# A minibinder against Thermus thermophilus triosephosphate isomerase

This site on triosephosphate isomerase from Thermus thermophilus consists largely of helix ends and adjoining loops. A binder has to satisfy exposed backbone polar groups in competition with water while covering small nonpolar patches.

Target sequence: MRRVLVAGNWKMHKTPSEARVWFAELKRLLPPLQSEAAVLPAFPILPVAKEVLAETQVGYGAQDVSAHKEGAYTGEVSARMLSDLGCRYAIVGHSERRRYHGETDALVAEKAKRLLEEGITPILCVGEPLEVREKGEAVPYTLRQLRGSLEGVEPPGPEALVIAYEPVWAIGTGKNATPEDAEAMHQAIRKALSERYGEAFASRVRILYGGSVNPKNFADLLSMPNVDGGLVGGASLELESFLALLRIAG

Starting binder, 67 residues: LRSFSDVVTTARAKEILTDEEFRQLRQVYREARRVADDPASFAEAIERFVERYPGETAEKFRRVLAA

All structures and outcomes here are computational predictions, untested by experiment. Each variant is made from, and compared with, the incumbent, the best design so far.

Initially, binder helix 1 places Phe4 and Ser5 near target Asp220, and Arg12 in helix 2 hydrogen-bonds to the backbone of target Arg247. Helix 3 presents Arg23, Arg26, Arg30, Arg33 and Arg34 to the target.

## 1. Ser5Tyr

Ser5Tyr ranks far worse than the starting design. Serine makes a backbone hydrogen bond to target Asp220, whereas with tyrosine the binder cannot be placed reliably. The ring may be too bulky for this close approach.

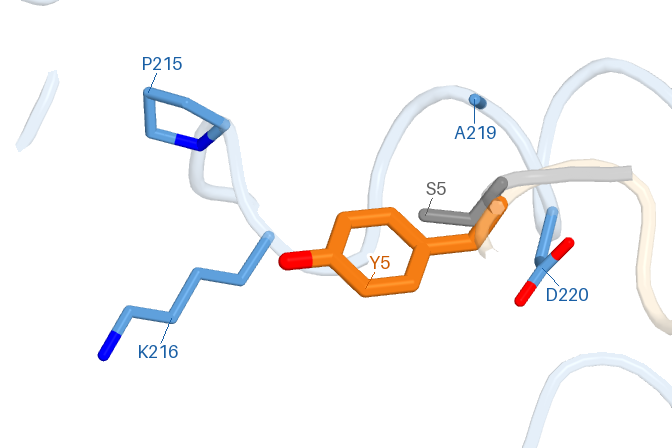
Ser5Tyr near target Lys216, Ala219 and Asp220, with the old side chain gray, the new one orange and target residues blue. These views use one predicted model apiece and draw its polar contacts as dashes; the description keeps to bonds found in a majority of the models.

## 2. Phe4Asn

Phe4Asn brings a large predicted loss. Phenylalanine lies against target Ala219 and Ser223 and makes a backbone hydrogen bond to Asp220. Asparagine leaves the binding mode uncertain, probably because a small amide cannot replace that nonpolar surface.

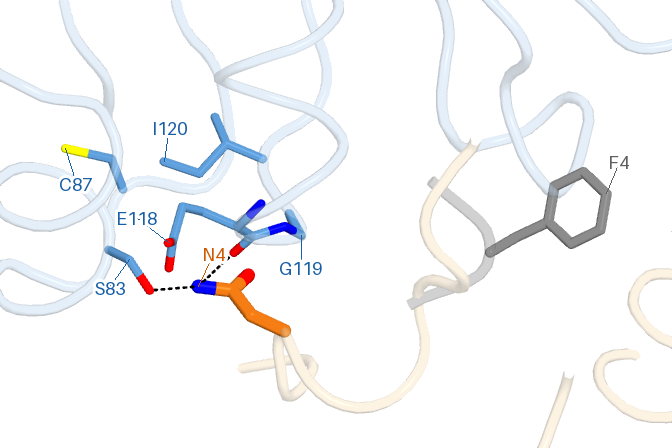
Phe4Asn, with the old binder overlaid on the new pose and target Ser83, Cys87 and Glu118 drawn.

## 3. Ile16Leu/Asp19Met/Arg30Lys/Arg33His

Ile16Leu/Asp19Met/Arg30Lys/Arg33His is predicted to be beneficial and becomes the incumbent. Position 16, in helix 2, has no persistent target contact either way. In helix 3, Met19 reaches target Gly250, and His33 keeps the arginine's packing against target Met224 and Pro225. Binder Val8 also gains contact with target Ala219.

Lys30 retains hydrogen bonds to the backbone of target Leu222 and Met224 and adds a main-chain bond with Ser223. It gives up several contacts, including the salt bridge to target Asp228, but avoids the like charge of target Arg2. No single mutation can be credited from this comparison.

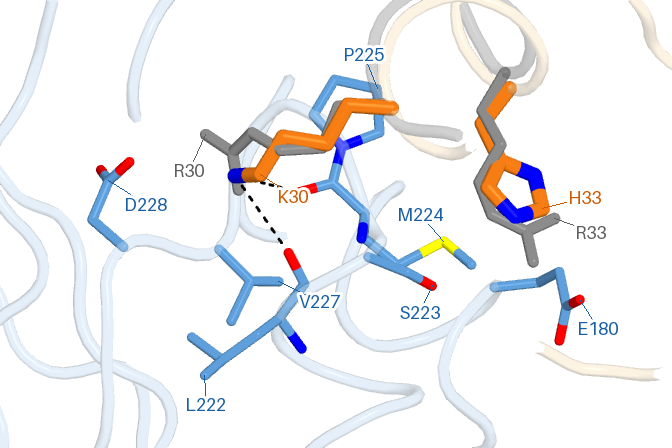
Arg30Lys and Arg33His beside target Leu222 to Pro225, Val227 and Asp228.

## 4. Lys30Arg

The reversion Lys30Arg ranks worse, which supports lysine in this background. Arginine recovers the salt bridge with target Asp228 and bonds to the backbone of Pro225 and Val227, but again approaches target Arg2. Binder Ser5, Val8 and Met19 lose packing, although Arg12, Arg23 and Tyr29 gain contacts. Repulsion or a shifted fit may outweigh the extra hydrogen bonds.

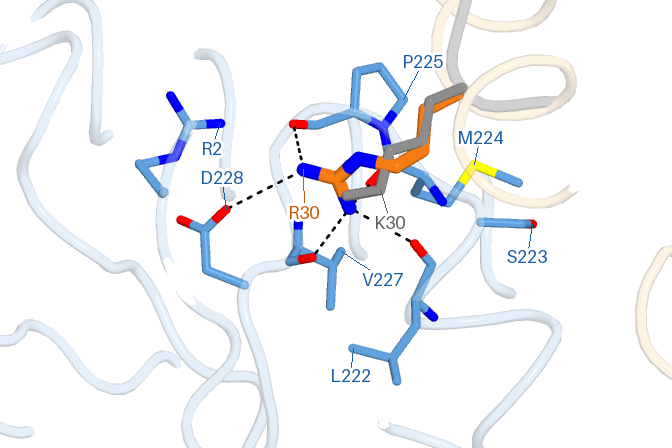
Lys30Arg with target Arg2, Leu222 to Pro225 and Asp228.

## 5. Arg26Gln

Arg26Gln is predicted to destabilize the complex severely. Arginine rests on target Leu222 and hydrogen-bonds to the backbone of Ile248 and Ala249, at a helix end where free carbonyls suit a positive donor. Glutamine, shorter and neutral, presumably cannot do both jobs, and no dependable pose remains.

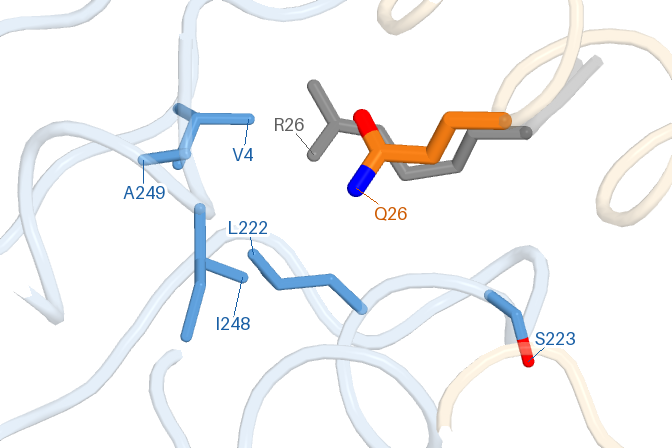
Arg26Gln with target Leu222, Ile248 and Ala249.

## 6. His33Asn

His33Asn ranks far worse. Asparagine still touches target Met224 and Pro225 and even adds a bond to the Ser223 backbone. Elsewhere, binder Ser5 and Val8 lose packing while Arg12 and Tyr29 gain contacts. The larger histidine may cover the loop better, but the contacts hardly explain so large a drop.

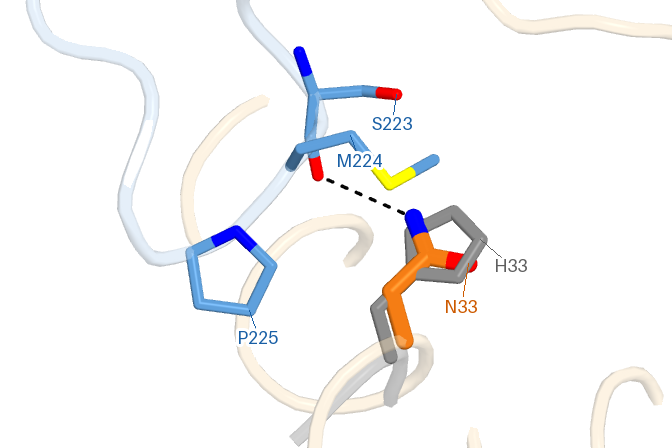
His33Asn against target Ser223, Met224 and Pro225.

## 7. Phe22Ile

A predicted loss follows from Phe22Ile. The helix 3 phenylalanine only grazes target Ile248, and isoleucine makes no lasting contact. Binder Ser5 and Val8 also lose packing, so the ring may help position the binder's helices.

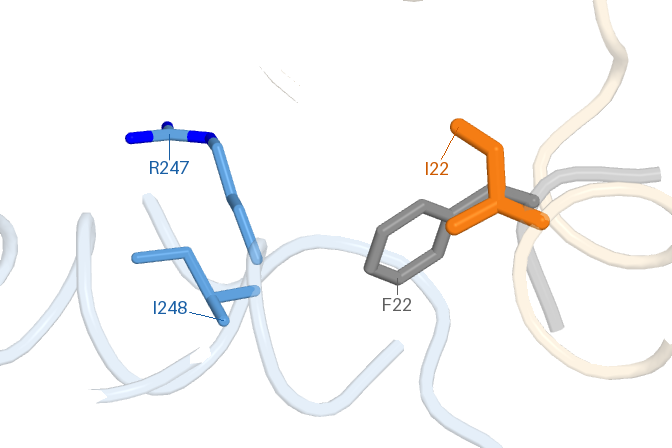
Phe22Ile near target Arg247 and Ile248.

## 8. Glu20Tyr

Glu20Tyr is predicted to be strongly deleterious. Neither residue at this helix 3 position consistently meets the target. Binder Ser5 and Val8 lose contacts, while Arg12 and Met19 gain them around target Arg247 and Ile248. This suggests a shift at the expense of helix 1, though its cause is unclear.

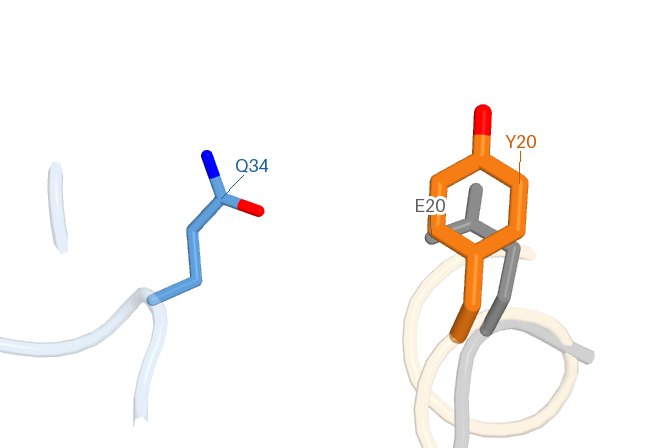
Glu20Tyr with target Gln34.

## 9. Ala11Glu

Ala11Glu is predicted to be neutral and is not kept. This helix 2 position stays off the interface with either residue, which may be why a charge is tolerated despite some rearranged contacts elsewhere.

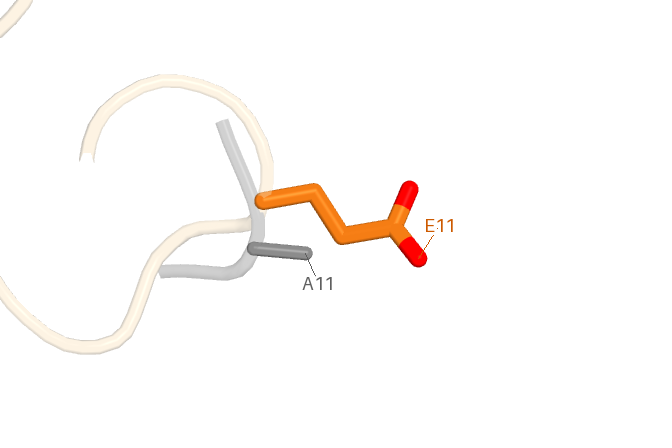
Ala11Glu, with no target residue close enough to draw.

## 10. Phe4Glu/Glu20Thr/Arg26Ile/Lys30Met

Phe4Glu/Glu20Thr/Arg26Ile/Lys30Met gives a large predicted loss. The binder has no well-defined placement. Ile26 and Met30 lack side-chain donors for the target backbone, and Glu4 puts an acid where a ring lay near target Asp220. Any of these could contribute, and their effects cannot be separated from that of Thr20.

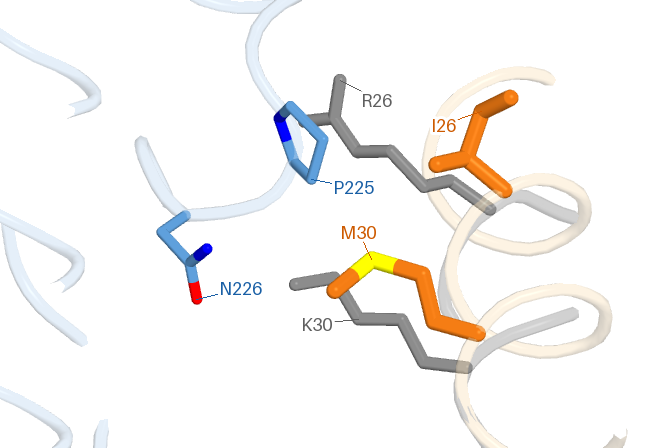
Lys30Met and Arg26Ile, with the old binder overlaid on the new pose near target Pro225 and Asn226.

## 11. Arg26Tyr

With Arg26Tyr, the design ranks far worse. As with glutamine, no convincing pose emerges. Bulk alone seems insufficient, pointing to a need for arginine's charge and hydrogen bonds at target Ile248 and Ala249.

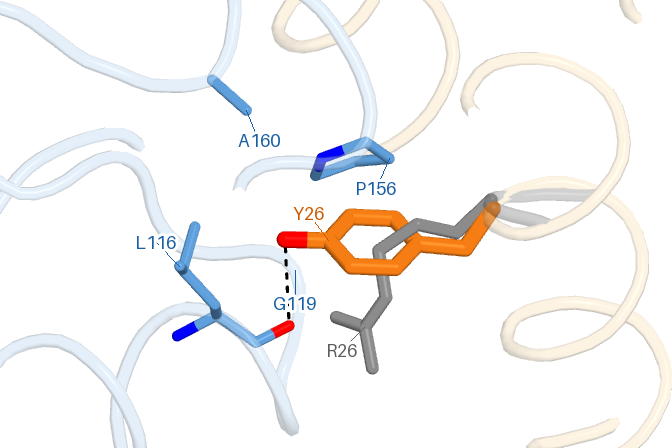
Arg26Tyr, with the old binder overlaid on the new pose and target Leu116, Gly119, Pro156 and Ala160 drawn.

## 12. Ala11Pro

Ala11Pro yields a predicted gain and joins the incumbent. Like alanine, proline makes no sustained target contact. Binder Arg26 gains packing on target Ser223, while Ser5 loses its bond to the target Lys216 backbone and Val8 leaves target Ala219. Proline restricts the backbone and might favorably set helix 2, but the contacts offer no clear explanation.

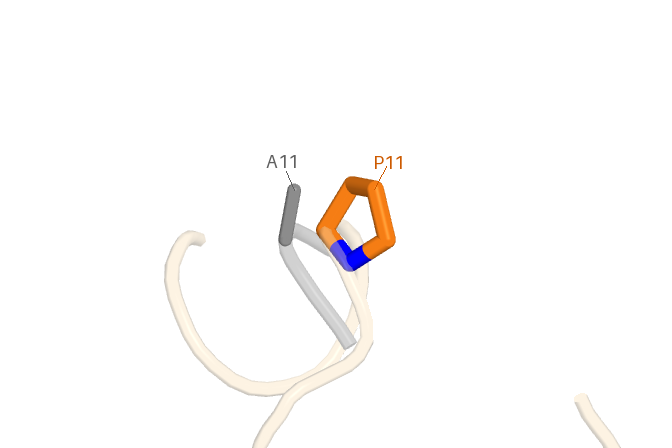
Ala11Pro, with no target residue within drawing range.

## 13. Phe4Leu

Phe4Leu leaves the ranking essentially unchanged, so phenylalanine stays. Leucine preserves the packing on target Ala219 and Ser223 and the backbone bond to Asp220, suggesting that another sizable hydrophobe can serve here. New hydrogen bonds from binder Ser5 may offset contacts lost by Phe22, Arg26 and Lys30.

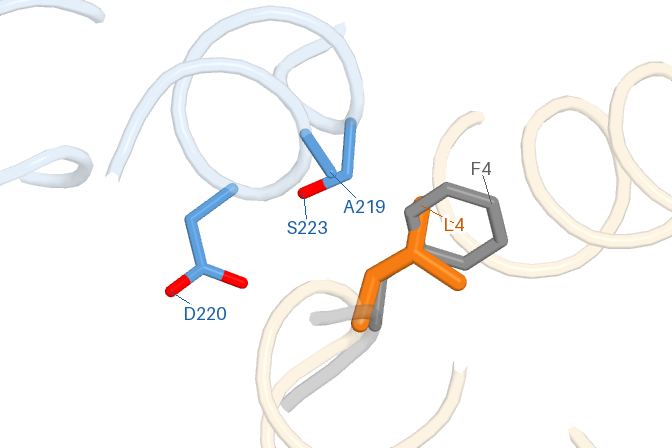
Phe4Leu against target Ala219, Asp220 and Ser223.

## 14. Ser5Lys

Ser5Lys probably ranks worse. Lysine keeps the backbone bond to target Asp220 but forms no salt bridge with it, and packs against Ala219 instead. Binder Met19 and Lys30 each lose a contact, so the longer side chain may disturb the fit.

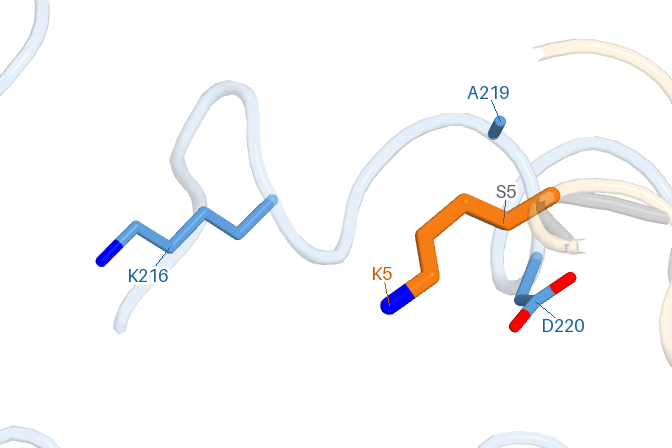
Ser5Lys near target Lys216, Ala219 and Asp220.

## 15. Ile46Val

Ile46Val is a probable predicted loss. Neither residue at this helix 4 position engages the target. Binder Arg26 trades packing on target Ser223 for Ala249, and Lys30 loses its main-chain bond with Ser223. Removing a methyl group may loosen the support behind helix 3.

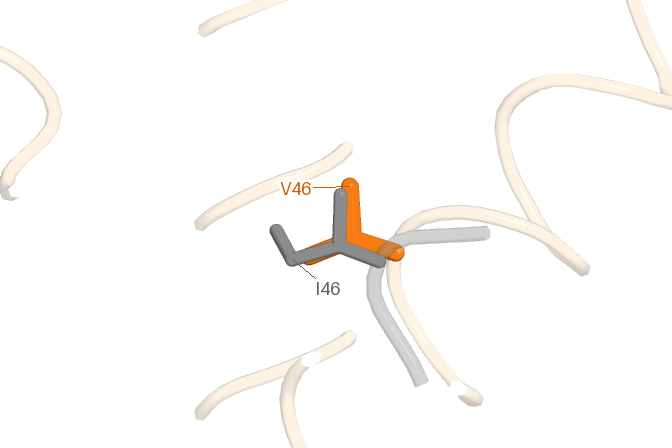
Ile46Val, with no target residue near enough to show.

## 16. Phe4Gln

Phe4Gln is predicted to destabilize the complex greatly. The ring's packing on target Ala219 and Ser223 gives way to an uncertain pose. Glutamine is close to leucine in size, so polarity is the likelier problem.

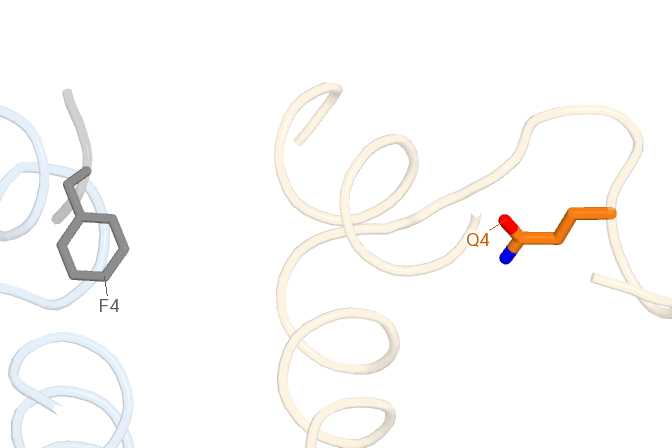
Phe4Gln, with the old binder overlaid on the new pose and no target residue close enough to draw.

## 17. Ser5Asp

Ser5Asp ranks worse. Aspartate keeps serine's contacts and adds packing on target Ala219, but brings a negative charge beside target Asp220. Binder Met19 and Phe22 lose their contacts. Repulsion plausibly adds to a preference for a small residue here.

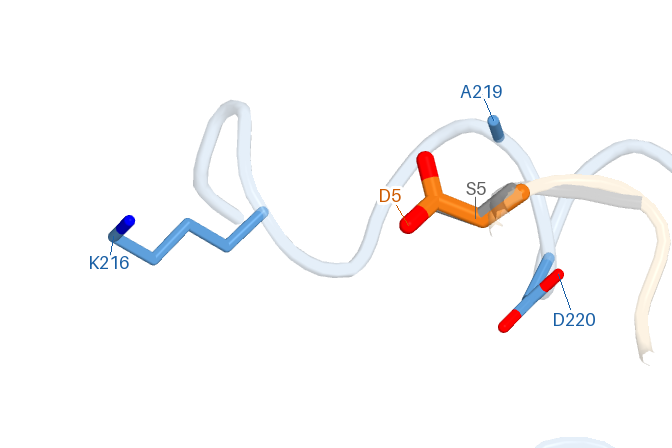
Ser5Asp beside target Lys216, Ala219 and Asp220.

## 18. Arg23Leu

Arg23Leu is predicted to stabilize the complex and is carried forward. Arginine hydrogen-bonds to and lies against target Gln34, whereas leucine only brushes Gln34, Ala249 and Gly250. The contacts alone do not explain the gain. An exposed hydrogen bond may be worth little, and leucine may ease charge crowding along helix 3.

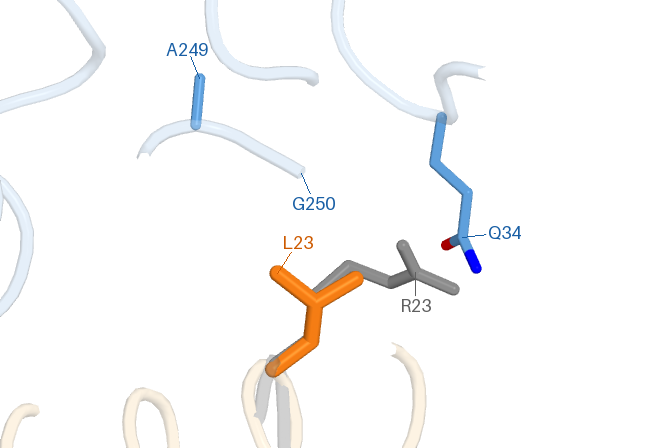
Arg23Leu with target Gln34, Ala249 and Gly250.

## 19. Phe4Leu

Phe4Leu, now alongside Leu23, is predicted to be deleterious. Leucine again keeps the contacts with target Ala219, Asp220 and Ser223. Although binder Ser5 and His33 gain contacts, Gln27 leaves target Met1, and Lys30 loses its main-chain bond with target Ser223 and its packing on Pro225. A mutation that is neutral in one background can thus carry a cost in another.

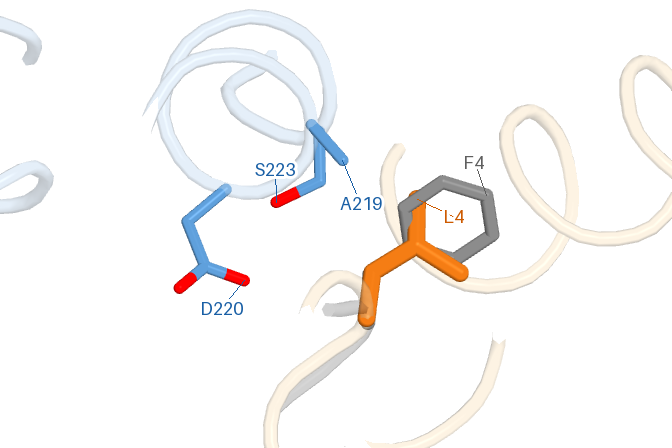
Phe4Leu with target Ala219, Asp220 and Ser223.

## What the predictions favor

The best design is variant 18, carrying Ala11Pro/Ile16Leu/Asp19Met/Arg23Leu/Arg30Lys/Arg33His. It ranks far better than the start, and its interface is predicted with moderate confidence.

Final sequence: LRSFSDVVTTPRAKELLTMEEFLQLRQVYKEAHRVADDPASFAEAIERFVERYPGETAEKFRRVLAA

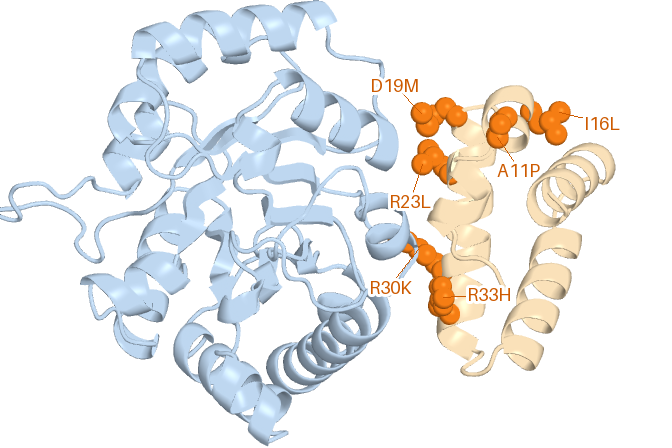
The final complex, with the target pale blue, the binder pale orange and side chains that differ from the start as orange spheres.

On binder helix 1, the predictions favor a large hydrophobe at position 4, preferably phenylalanine, over target Ala219 and Ser223. Next to it they favor a small, neutral serine at position 5, whose backbone bonds to target Asp220.

On helix 3, they favor Arg26 for the backbone of target Ile248 and Ala249, lysine over arginine at position 30 beside target Ser223, and His33 against target Met224 and Pro225. Binder Met19, Phe22, Gln27 and Arg34 supply surrounding packing. Pro11, Glu20, Leu23 and probably Ile46 are preferred despite little or no direct contact.

The predictions argue against polar residues at position 4, bulky or charged ones at 5, replacing Arg26, and shrinking Phe22 or His33. Extra hydrogen bonds or a salt bridge do not by themselves bring a predicted gain at this site.